A nanobody against a bacterial ArsR family transcriptional regulator

The surface that the nanobody covered on this ArsR family regulator ran from the end of a helix, across two strands, to a proline-containing loop. It was made mostly of small and nonpolar residues, with a few polar groups among them. All the structures and outcomes described here came from computer prediction, and none was measured in an experiment.

Target sequence: MTTPLPPAPRWTFLTNHTHVLLCLARRPDETLRRVAEQVGITERAVQRIVRDLEAGGVLVRTRQGRRNRYVVNPAVPLRHPLEAHHTVGELLALLEVPASSTLNG

Starting nanobody: QVQLQESGGGLVQPGGSLRLSCAASGSTSDIEATGWYRQPPGKQREWVATILTNGHTAYADSVKGRFAISRDNAKNTVYLQMNDLKPEDTAVYYCNATKDTKVSWGQGTQVTVSS

The two are predicted to dock like this:
């Protein structure tokens, strides 16, 4: 049973990398299909984003198989030079996702 | 307030090994994650390896199989064992750690891989 998401706004302050990160920080074992539905992009696009986040050390896959599990690494600096003095943990805290919940896995 | 001190850098020939140390002092309880990063000459800082509180580790693709991160909780020290070193591993290596959403960085240690 799912509630339809409202239409996406014309633009958002944060990229889809942040949106995917939020979904997995809140539900570490969520399927990428469900993440795609929540973000409003294709599952293939989510898979590419997760690969980027893993390659950058932002996500750590702690369980593989039928349903993967991800833990967020809060220590990684943000990537753009204008924001690199802040970390993933600070970003999640701003968006009210506790860093401790991302380490349970 | 966590203070971090890196050590163990130096000059080594290709194929050699080094072990870097990241010693933590101050209020070291409840550190959430500790990681190693490096800044090659003229390039942006890049992630190398991470160890999480739950013991899970992760590595950048460029170092998988050659580097190993570990932690000694009794000494409040995280290590990076670097084997089969290559010229492209030349960089200043930094460790960081987070506690209560605040990050602390070490001052860095130079690793130079040259024949």
């Amino acid at each position: 049973m799912t509630t339809p998401l409202p239409p996406a706004p014309r633009w958002t302050f944060l990229t889809n990398h942040t949106h995917v990160l939020l979904c997995l920080a809140r539900r570490p074992d969520e399927t990428l299909r469900r993440v795609a539905e929540q973000v409003g992009i294709t599952e293939r696009a989510v898979q590419r984003i997760v690969r980027d986040l893993e390659a950058g050390g932002v996500l750590v896959r702690t369980r593989q198989g039928r349903r993967n599990r991800y833990v967020v690494n809060p220590a990684v600096p943000l990537r753009h030079p204008l924001e690199a003095h802040h970390t993933v943990g600070e970003l999640l805290a701003l968006l009210e996702v506790p860093a401790s919940s991302t380490l349970n896995g | 307030q966590v203070q971090l001190q890196e050590s163990g850098g130096g000059l080594v020939q290709p194929g050699g090994s080094l072990r870097l140390s990241c010693a933590a002092s101050g209020s070291t309880s409840d550190i959430e994650a500790t990681g190693w990063y490096r800044q090659p000459p003229g390039k942006q800082r890049e992630w190398v390896a991470t160890i999480l509180t739950n013991g899970h580790t992760a590595y950048a693709d460029s170092v998988k199989g050659r580097f190993a991160i570990s932690r000694d909780n009794a000494k409040n020290t995280v290590y990076l064992q670097m084997n089969d070193l290559k010229p492209e591993d030349t960089a200043v290596y930094y460790c960081n750690a987070t506690k209560d959403t605040k990050v602390s960085w070490g001052q860095g240690t130079q690793v130079t891989v040259s024949s």

Residues are numbered sequentially along each chain, not by an antibody scheme. At the start, the binder's CDR2 lay across the target's strands, with L52 against V60 and V71, H56 against T62 and A58 against V60, while its T50 hydrogen-bonded to the target's loop residue N73. In CDR3, N96 and T98 met the target's A75, and V103 its T87. From the framework, Y37 and W105 rested on the target's P77, and W47 covered its A55, G56 and G57. Each mutant was made from the best design so far and compared with it.

Mutant 1. Changing T to R at position 101, in CDR3, left predicted binding about the same. The threonine had only grazed the target's E90 and A93, whereas the longer arginine lay against G89, L92 and A93, and the binder's T98 gained contact with the target's P74. The new charge formed no salt bridge, and the added packing brought no clear benefit. The starting design was kept.

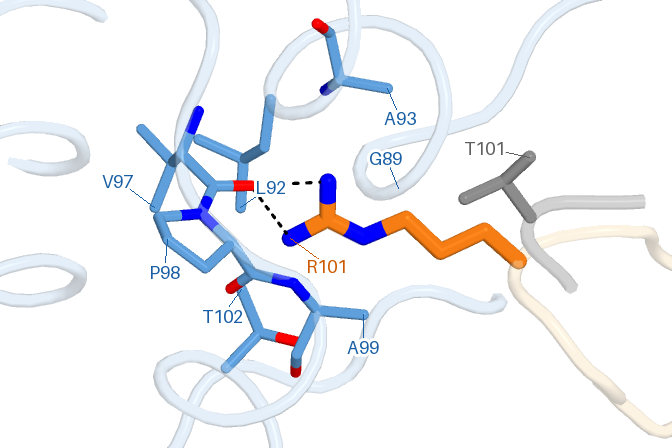
T to R at position 101 near the target's G89, L92 and A93, with the old side chain gray, the new one orange and target residues blue. Here and below, any dashes link polar atoms that lie close in one sampled model; the discussion ignores those that don't recur across predictions.

Mutant 2. With E to R at position 32 in CDR1 and N to V at position 54 in CDR2, the binder ranked far worse. The original residues had only brushed the target's P74 and V71, respectively, yet the mutant could not be placed on the target with confidence. Such light contacts did not explain the loss, and neither edit could be blamed alone.

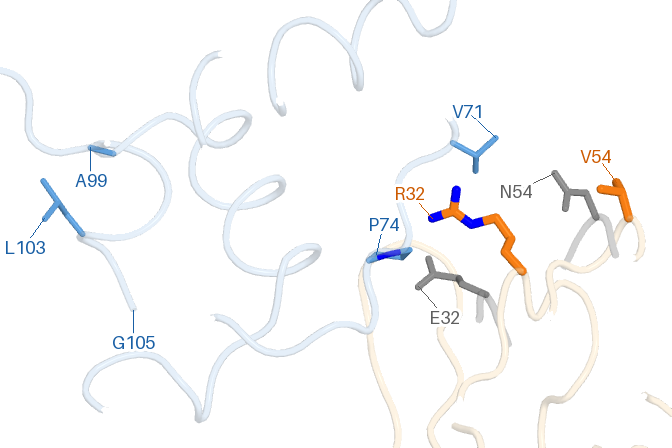
E to R at position 32 and N to V at position 54, with the target's V71 and P74.

Mutant 3. A to M at position 33, in CDR1, gave stronger predicted binding. Alanine had scarcely reached the target's N73, P74 and A75; methionine packed against N73 and P74, probably filling space left by the small methyl group. The pose shifted as well. The binder's Y37 gained a hydrogen bond to N73 and contact with A75, and its T98 moved from A75 to P74, while its N96 lost a hydrogen bond to the A75 backbone and its V103 left T87. This became the best design so far.

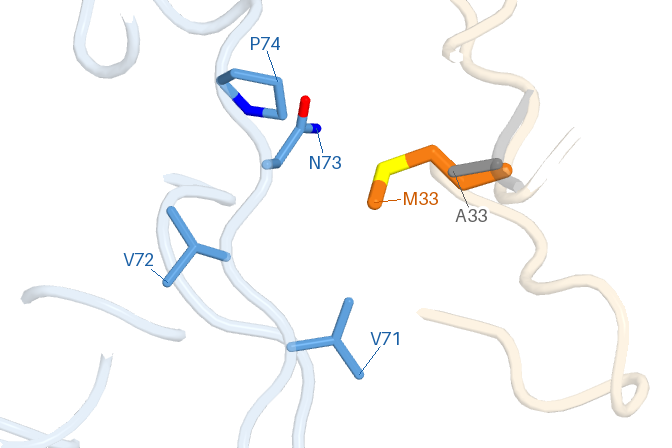
A to M at position 33 beside the target's N73 and P74, with the old binder laid onto the new pose.

Mutant 4. L to M at position 52 in CDR2, together with V to L at position 103 in CDR3, made predicted binding much weaker. Methionine kept the target's V60 and V71 and added T62, as the binder's H56 slid from T62 to V60. L103 of the binder added the target's P74 to its contact with A75. Both new side chains thus touched more of the target, and the contacts gave no clear reason for the decline.

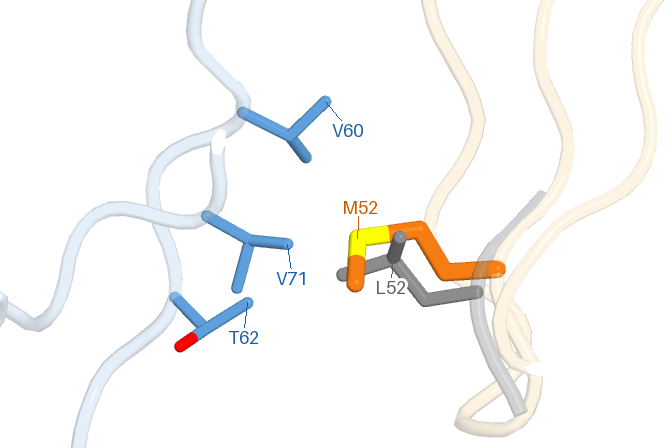
L to M at position 52, with the target's V60, T62 and V71.

Mutant 5. The single edit L to V at position 52 ranked about level with the best design so far. The shorter valine held the target's V60 and touched T62 but gave up V71, which the binder's M33 picked up. A smaller branched hydrocarbon was apparently acceptable here, perhaps because both target valines remained covered. Leucine was retained.

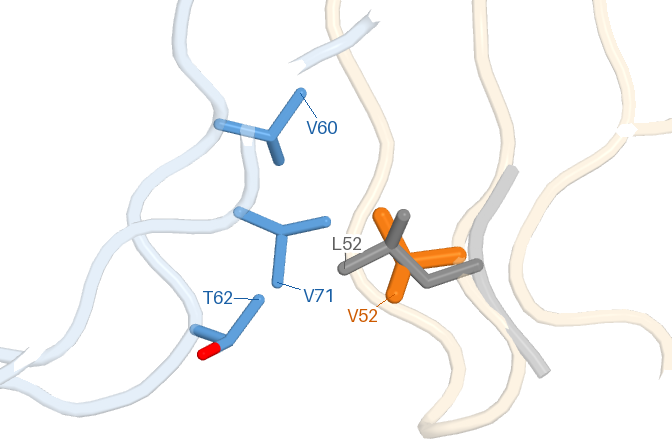
L to V at position 52, with the target's V60, T62 and V71.

Mutant 6. Carrying N to D at position 54 and T to I at position 57, both in CDR2, the binder was predicted to bind more tightly. Residue 54 only skimmed the target's T62 before and after, and residue 57 had no lasting target contact in either form. The visible change was next door, where the binder's H56 gained a hydrogen bond to the T62 backbone. Either edit may have adjusted the shape of the loop, and both were carried forward.

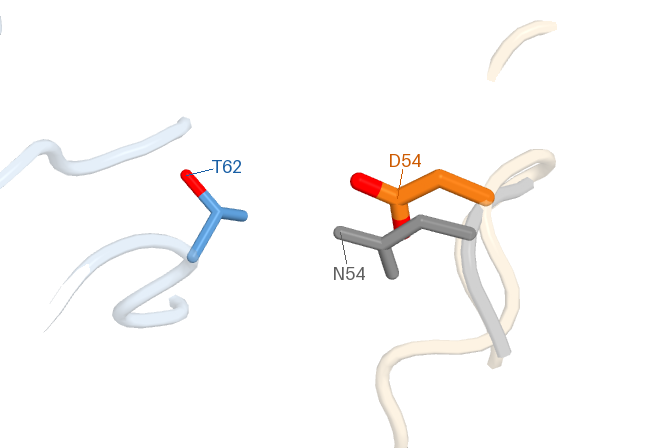
N to D at position 54, near the target's T62.

Mutant 7. L to A at position 52 and V to K at position 103 weakened predicted binding greatly. The leucine had covered the target's V60 and V71, and the valine had rested on A75; the mutant had no reliable placement. Alanine may have been too short for the first nonpolar patch, or lysine too polar for the second.

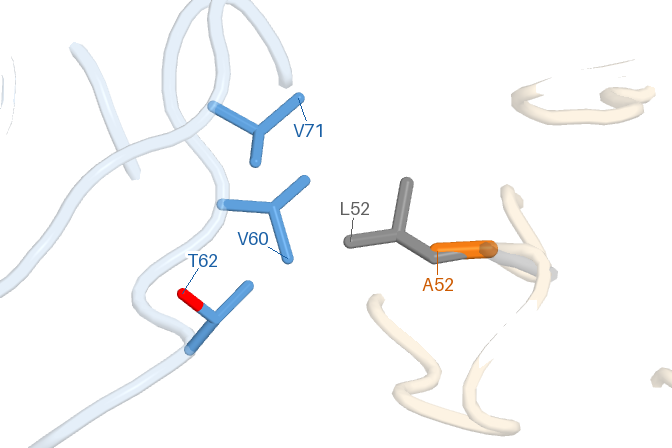
L to A at position 52 by the target's V60, T62 and V71, with the mutant laid onto the earlier pose.

Mutant 8. The pair E to Y at position 32 and N to F at position 96, in CDR3, ranked far worse. Tyrosine reached the target's V71, where glutamate had made no regular contact, and phenylalanine pressed on N73, where asparagine had merely grazed A75. Despite some new contacts nearby, the binder's T50 lost its hydrogen bond to N73, its H56 the bond to T62, and its M33 the packing on P74. The rings may have crowded out better interactions.

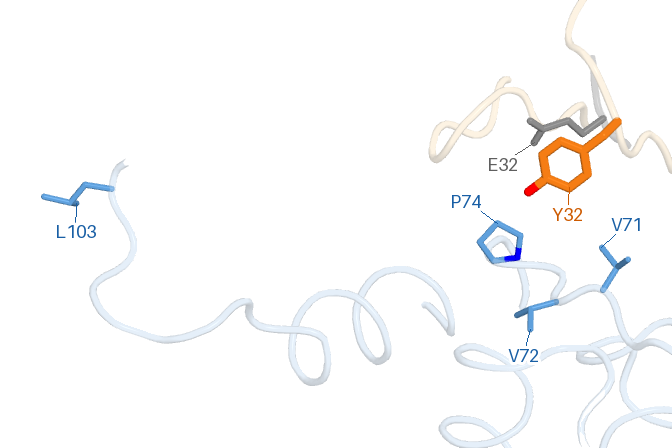
E to Y at position 32, with the target's V71, V72 and P74.

Mutant 9. After M to I at position 33 and H to T at position 56, in CDR2, predicted binding was essentially unchanged. Isoleucine kept the target's N73 and exchanged P74 for V71, while the binder's V103 took up P74. Threonine still packed against the target's T62 but lacked the histidine's hydrogen bond to its backbone. Small gains and losses may have cancelled, and neither edit was kept from this mutant.

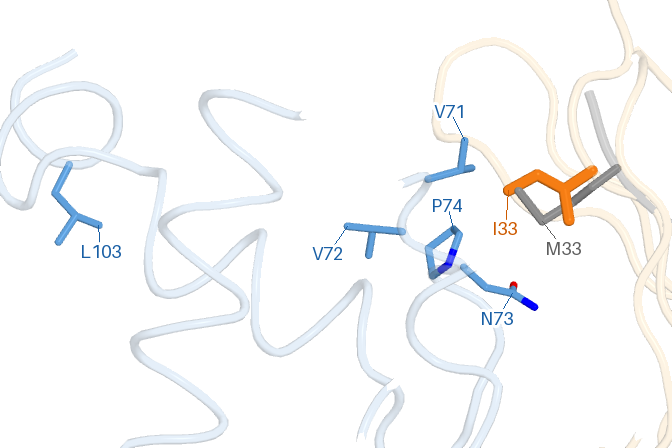
M to I at position 33, with the target's V71, N73 and P74.

Mutant 10. L to E at position 52 produced a binder predicted to bind far more weakly. The leucine had lain on the target's V60 and V71, and with glutamate no dependable pose emerged. This single edit suggested that the patch needed a nonpolar cover, since a carboxylate buried against valines would shed its water and find no partner in return.

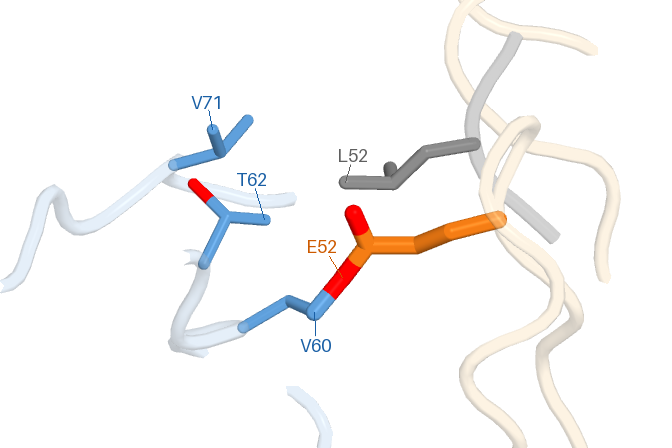
L to E at position 52, with the target's V60, T62 and V71.

Mutant 11. E to L at position 32 made no appreciable difference to the ranking. Glutamate had lacked a persistent contact, and leucine only brushed the target's V71. The position seemed to lie at the rim, where neither side chain contributed much, and glutamate stayed.

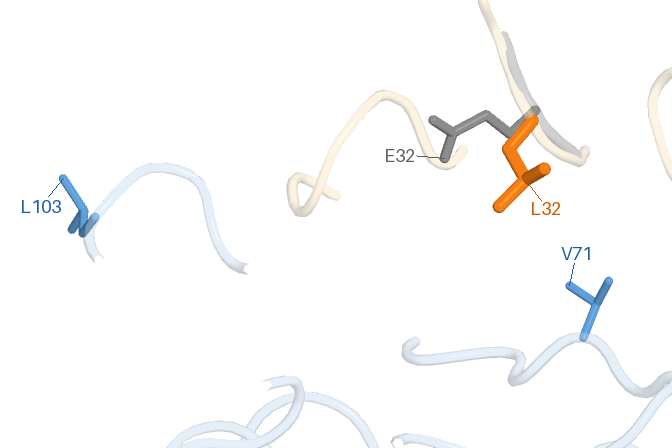
E to L at position 32, near the target's V71 and L103.

Mutant 12. With L to R at position 52 and T to E at position 101, the nanobody was predicted to bind worse. It adopted a different pose, in which arginine left the target's V60 and V71 to hydrogen-bond with the A75 backbone and pack against P77. Position 101, previously without a stable contact, formed a salt bridge with the target's R79. Both charges found partners, but the new arrangement apparently did not make up for the old.

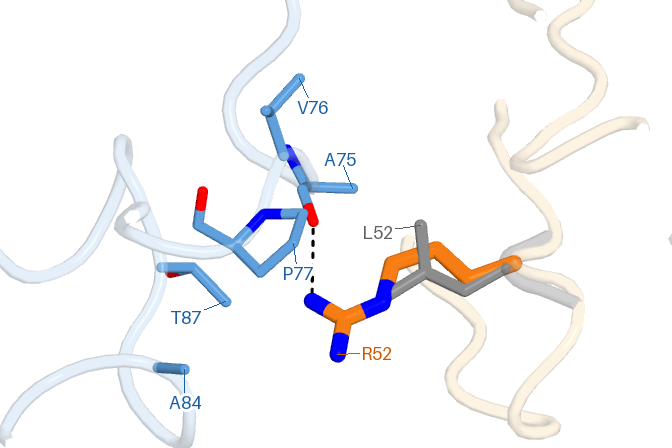
L to R at position 52 by the target's A75, V76 and P77, with the old binder laid onto the new pose.

Mutant 13. E to P at position 32, D to W at position 54 and N to K at position 96 together ranked much worse. Of the original residues, only the last two had touched the target, lightly, at T62 and A75. The mutant's placement was too uncertain to interpret. Proline could have constrained CDR1, tryptophan could have been too bulky, or lysine could have buried a charge.

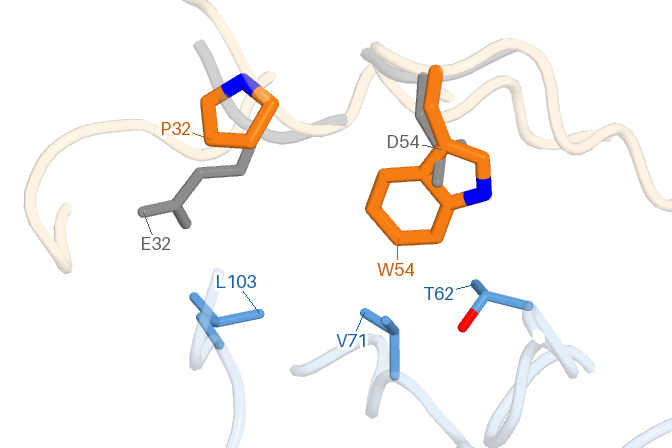
D to W at position 54 and E to P at position 32 by the target's T62 and V71, with the mutant laid onto the earlier pose.

Mutant 14. Combining E to L at position 32, L to T at position 52 and T to I at position 101 gave far weaker predicted binding. The binder's L32 stayed clear of the target and its I101 barely reached P74. Its T52 kept the target's V60 but lost V71, and its M33 moved from P74 to V71. Since L32 alone and the similarly shaped V52 had each been tolerated, the threonine hydroxyl was a plausible cause, though I101 could not be excluded.

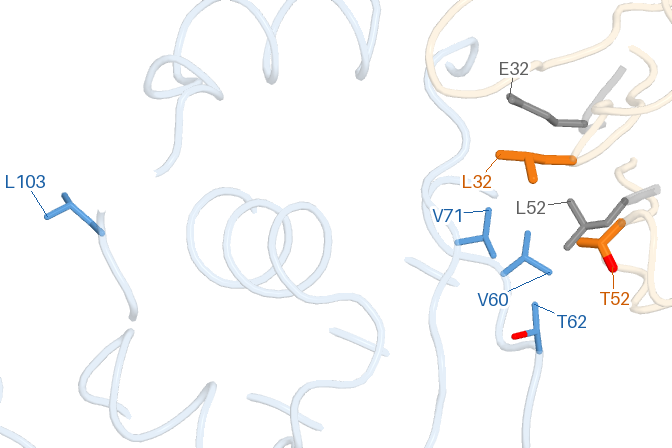
L to T at position 52 and E to L at position 32, with the target's V60, T62 and V71.

Mutant 15. L to K at position 52 ranked far below the best design so far. The packing on the target's V60 and V71 gave way to an unresolved pose, as it had with glutamate. Either sign of charge therefore seemed unsuited to this patch, even at the tip of lysine's long hydrocarbon stem.

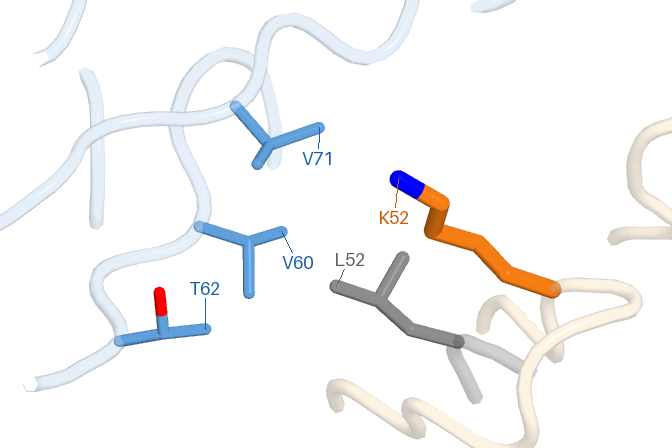
L to K at position 52, with the target's V60, T62 and V71.

Mutant 16. With H to T at position 56, T to R at position 101 and V to S at position 103, the nanobody was predicted to bind better. Its T56 packed against the target's T62 and hydrogen-bonded to it, replacing the histidine's bond to the backbone, and its D54 now bonded to T62 too. R101 reached the target's A25 backbone with a hydrogen bond and E96 with a salt bridge, while S103 only grazed P74 and A75. The binder's W47 gained V76, though its M33 lost P74 and its Y37 lost P77. T56 and R101 had appeared earlier without benefit, so the gain may have depended on context and could not be assigned to one edit. All three were carried forward.

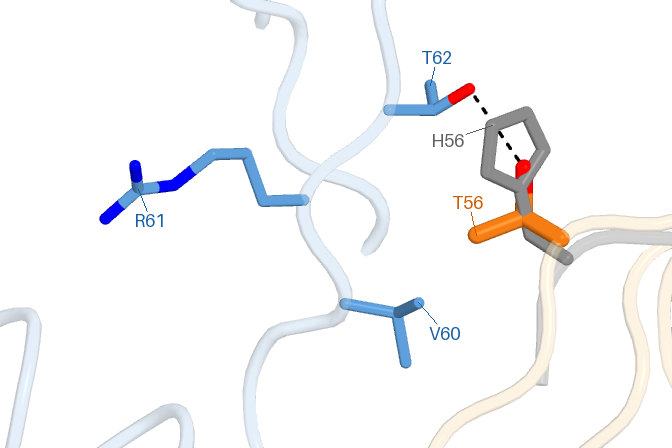
H to T at position 56, with the target's V60, R61 and T62.

Mutant 17. T to L at position 56 weakened predicted binding. Leucine packed against the target's V60 as well as T62, and the binder's Y37 regained P77, but the hydrogen bonds to T62 from binder positions 56 and 54 both disappeared. Polar pairing appeared to be worth more here than added nonpolar contact.

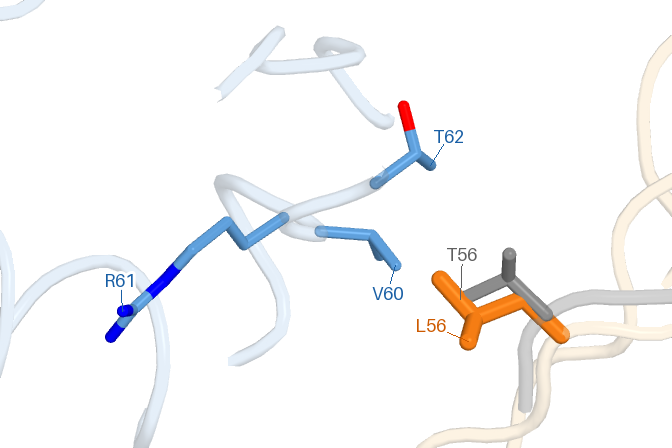
T to L at position 56, with the target's V60, R61 and T62.

Mutant 18. The edits L to I at position 52, T to S at position 56 and T to V at position 98, in CDR3, ranked worse. Isoleucine preserved the contacts with the target's V60 and V71, and valine that with P74. Serine lost threonine's packing and hydrogen bond at T62, only skimming the strand. Farther away, the binder's R101 lost its salt bridge to E96 and its W47 left V76. The missing methyl group may have mattered, but that edit was not tested alone.

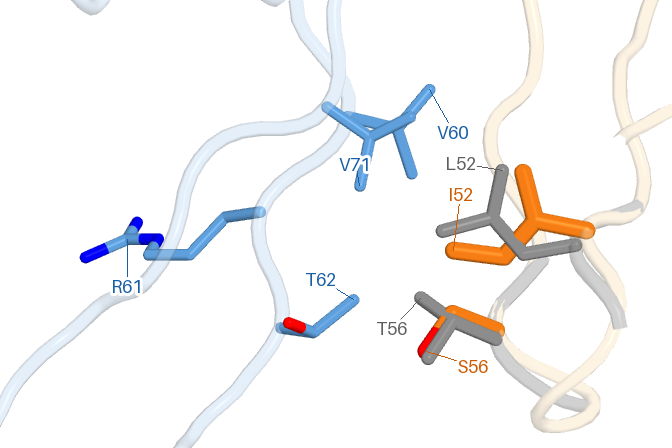
L to I at position 52 and T to S at position 56, with the target's V60, T62 and V71.

Mutant 19. A to N at position 58 in CDR2, N to Y at position 96 and R to M at position 101 left the binder predicted to bind much more weakly. N58 traded packing on the target's V60 for a hydrogen bond to the E54 backbone. Y96, replacing a faint contact with A75, packed on and bonded to the target's N73, while the binder's T50 lost its own bond to N73, as in the mutant with F96. Methionine barely met P74 and L92 and gave up arginine's links to A25 and E96. Any of these losses could have contributed.

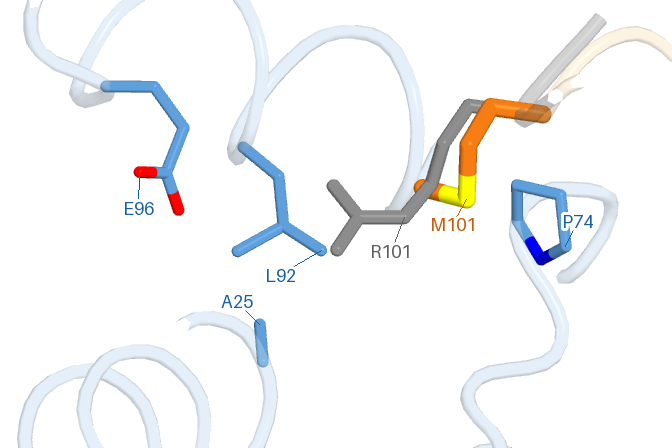
R to M at position 101, with the target's A25, P74, L92 and E96.

The best design overall was mutant 16, which ranked far better than the start and had a confidently predicted interface. It carried six edits: A to M at position 33, N to D at position 54, H to T at position 56, T to I at position 57, T to R at position 101 and V to S at position 103.

Final nanobody: QVQLQESGGGLVQPGGSLRLSCAASGSTSDIEMTGWYRQPPGKQREWVATILTDGTIAYADSVKGRFAISRDNAKNTVYLQMNDLKPEDTAVYYCNATKDRKSSWGQGTQVTVSS

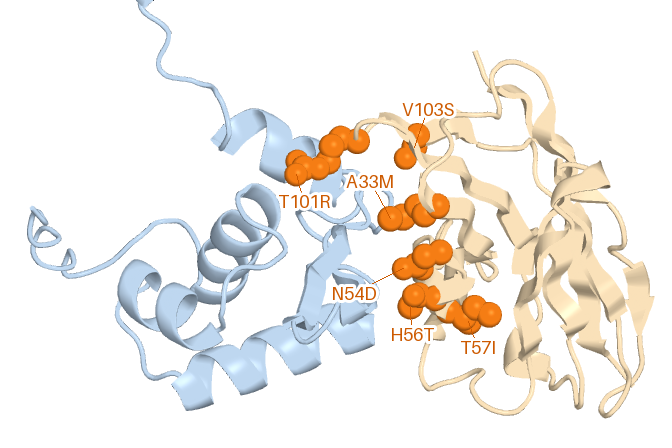
The final complex, with the target pale blue, the binder pale orange and side chains that differ from the start shown as orange spheres.

For this target, the predictions favored a nonpolar core flanked by well-placed polar groups. Binder position 52 suited leucine, or the smaller valine, over the target's V60 and V71, with A58 alongside. Position 33 favored methionine over alanine, ending up against the target's V71 and N73. The binder's Y37 and T50 hydrogen-bonded to N73, while its T98, W47 and W105 covered the target's P74, V76 and A75, respectively. At the edges, the favored combination paired the binder's D54 and T56 with the target's T62, and extended R101 to the target's A25 backbone and E96.

The predictions argued most clearly against a charge at binder position 52 and against replacing the hydrogen-bonding T56 with leucine. Large residues at position 96 also looked unfavorable, although they were tried only alongside other edits. Throughout, extra contact was a poor guide when it came at the expense of the existing hydrogen bonds to the target's T62 and N73.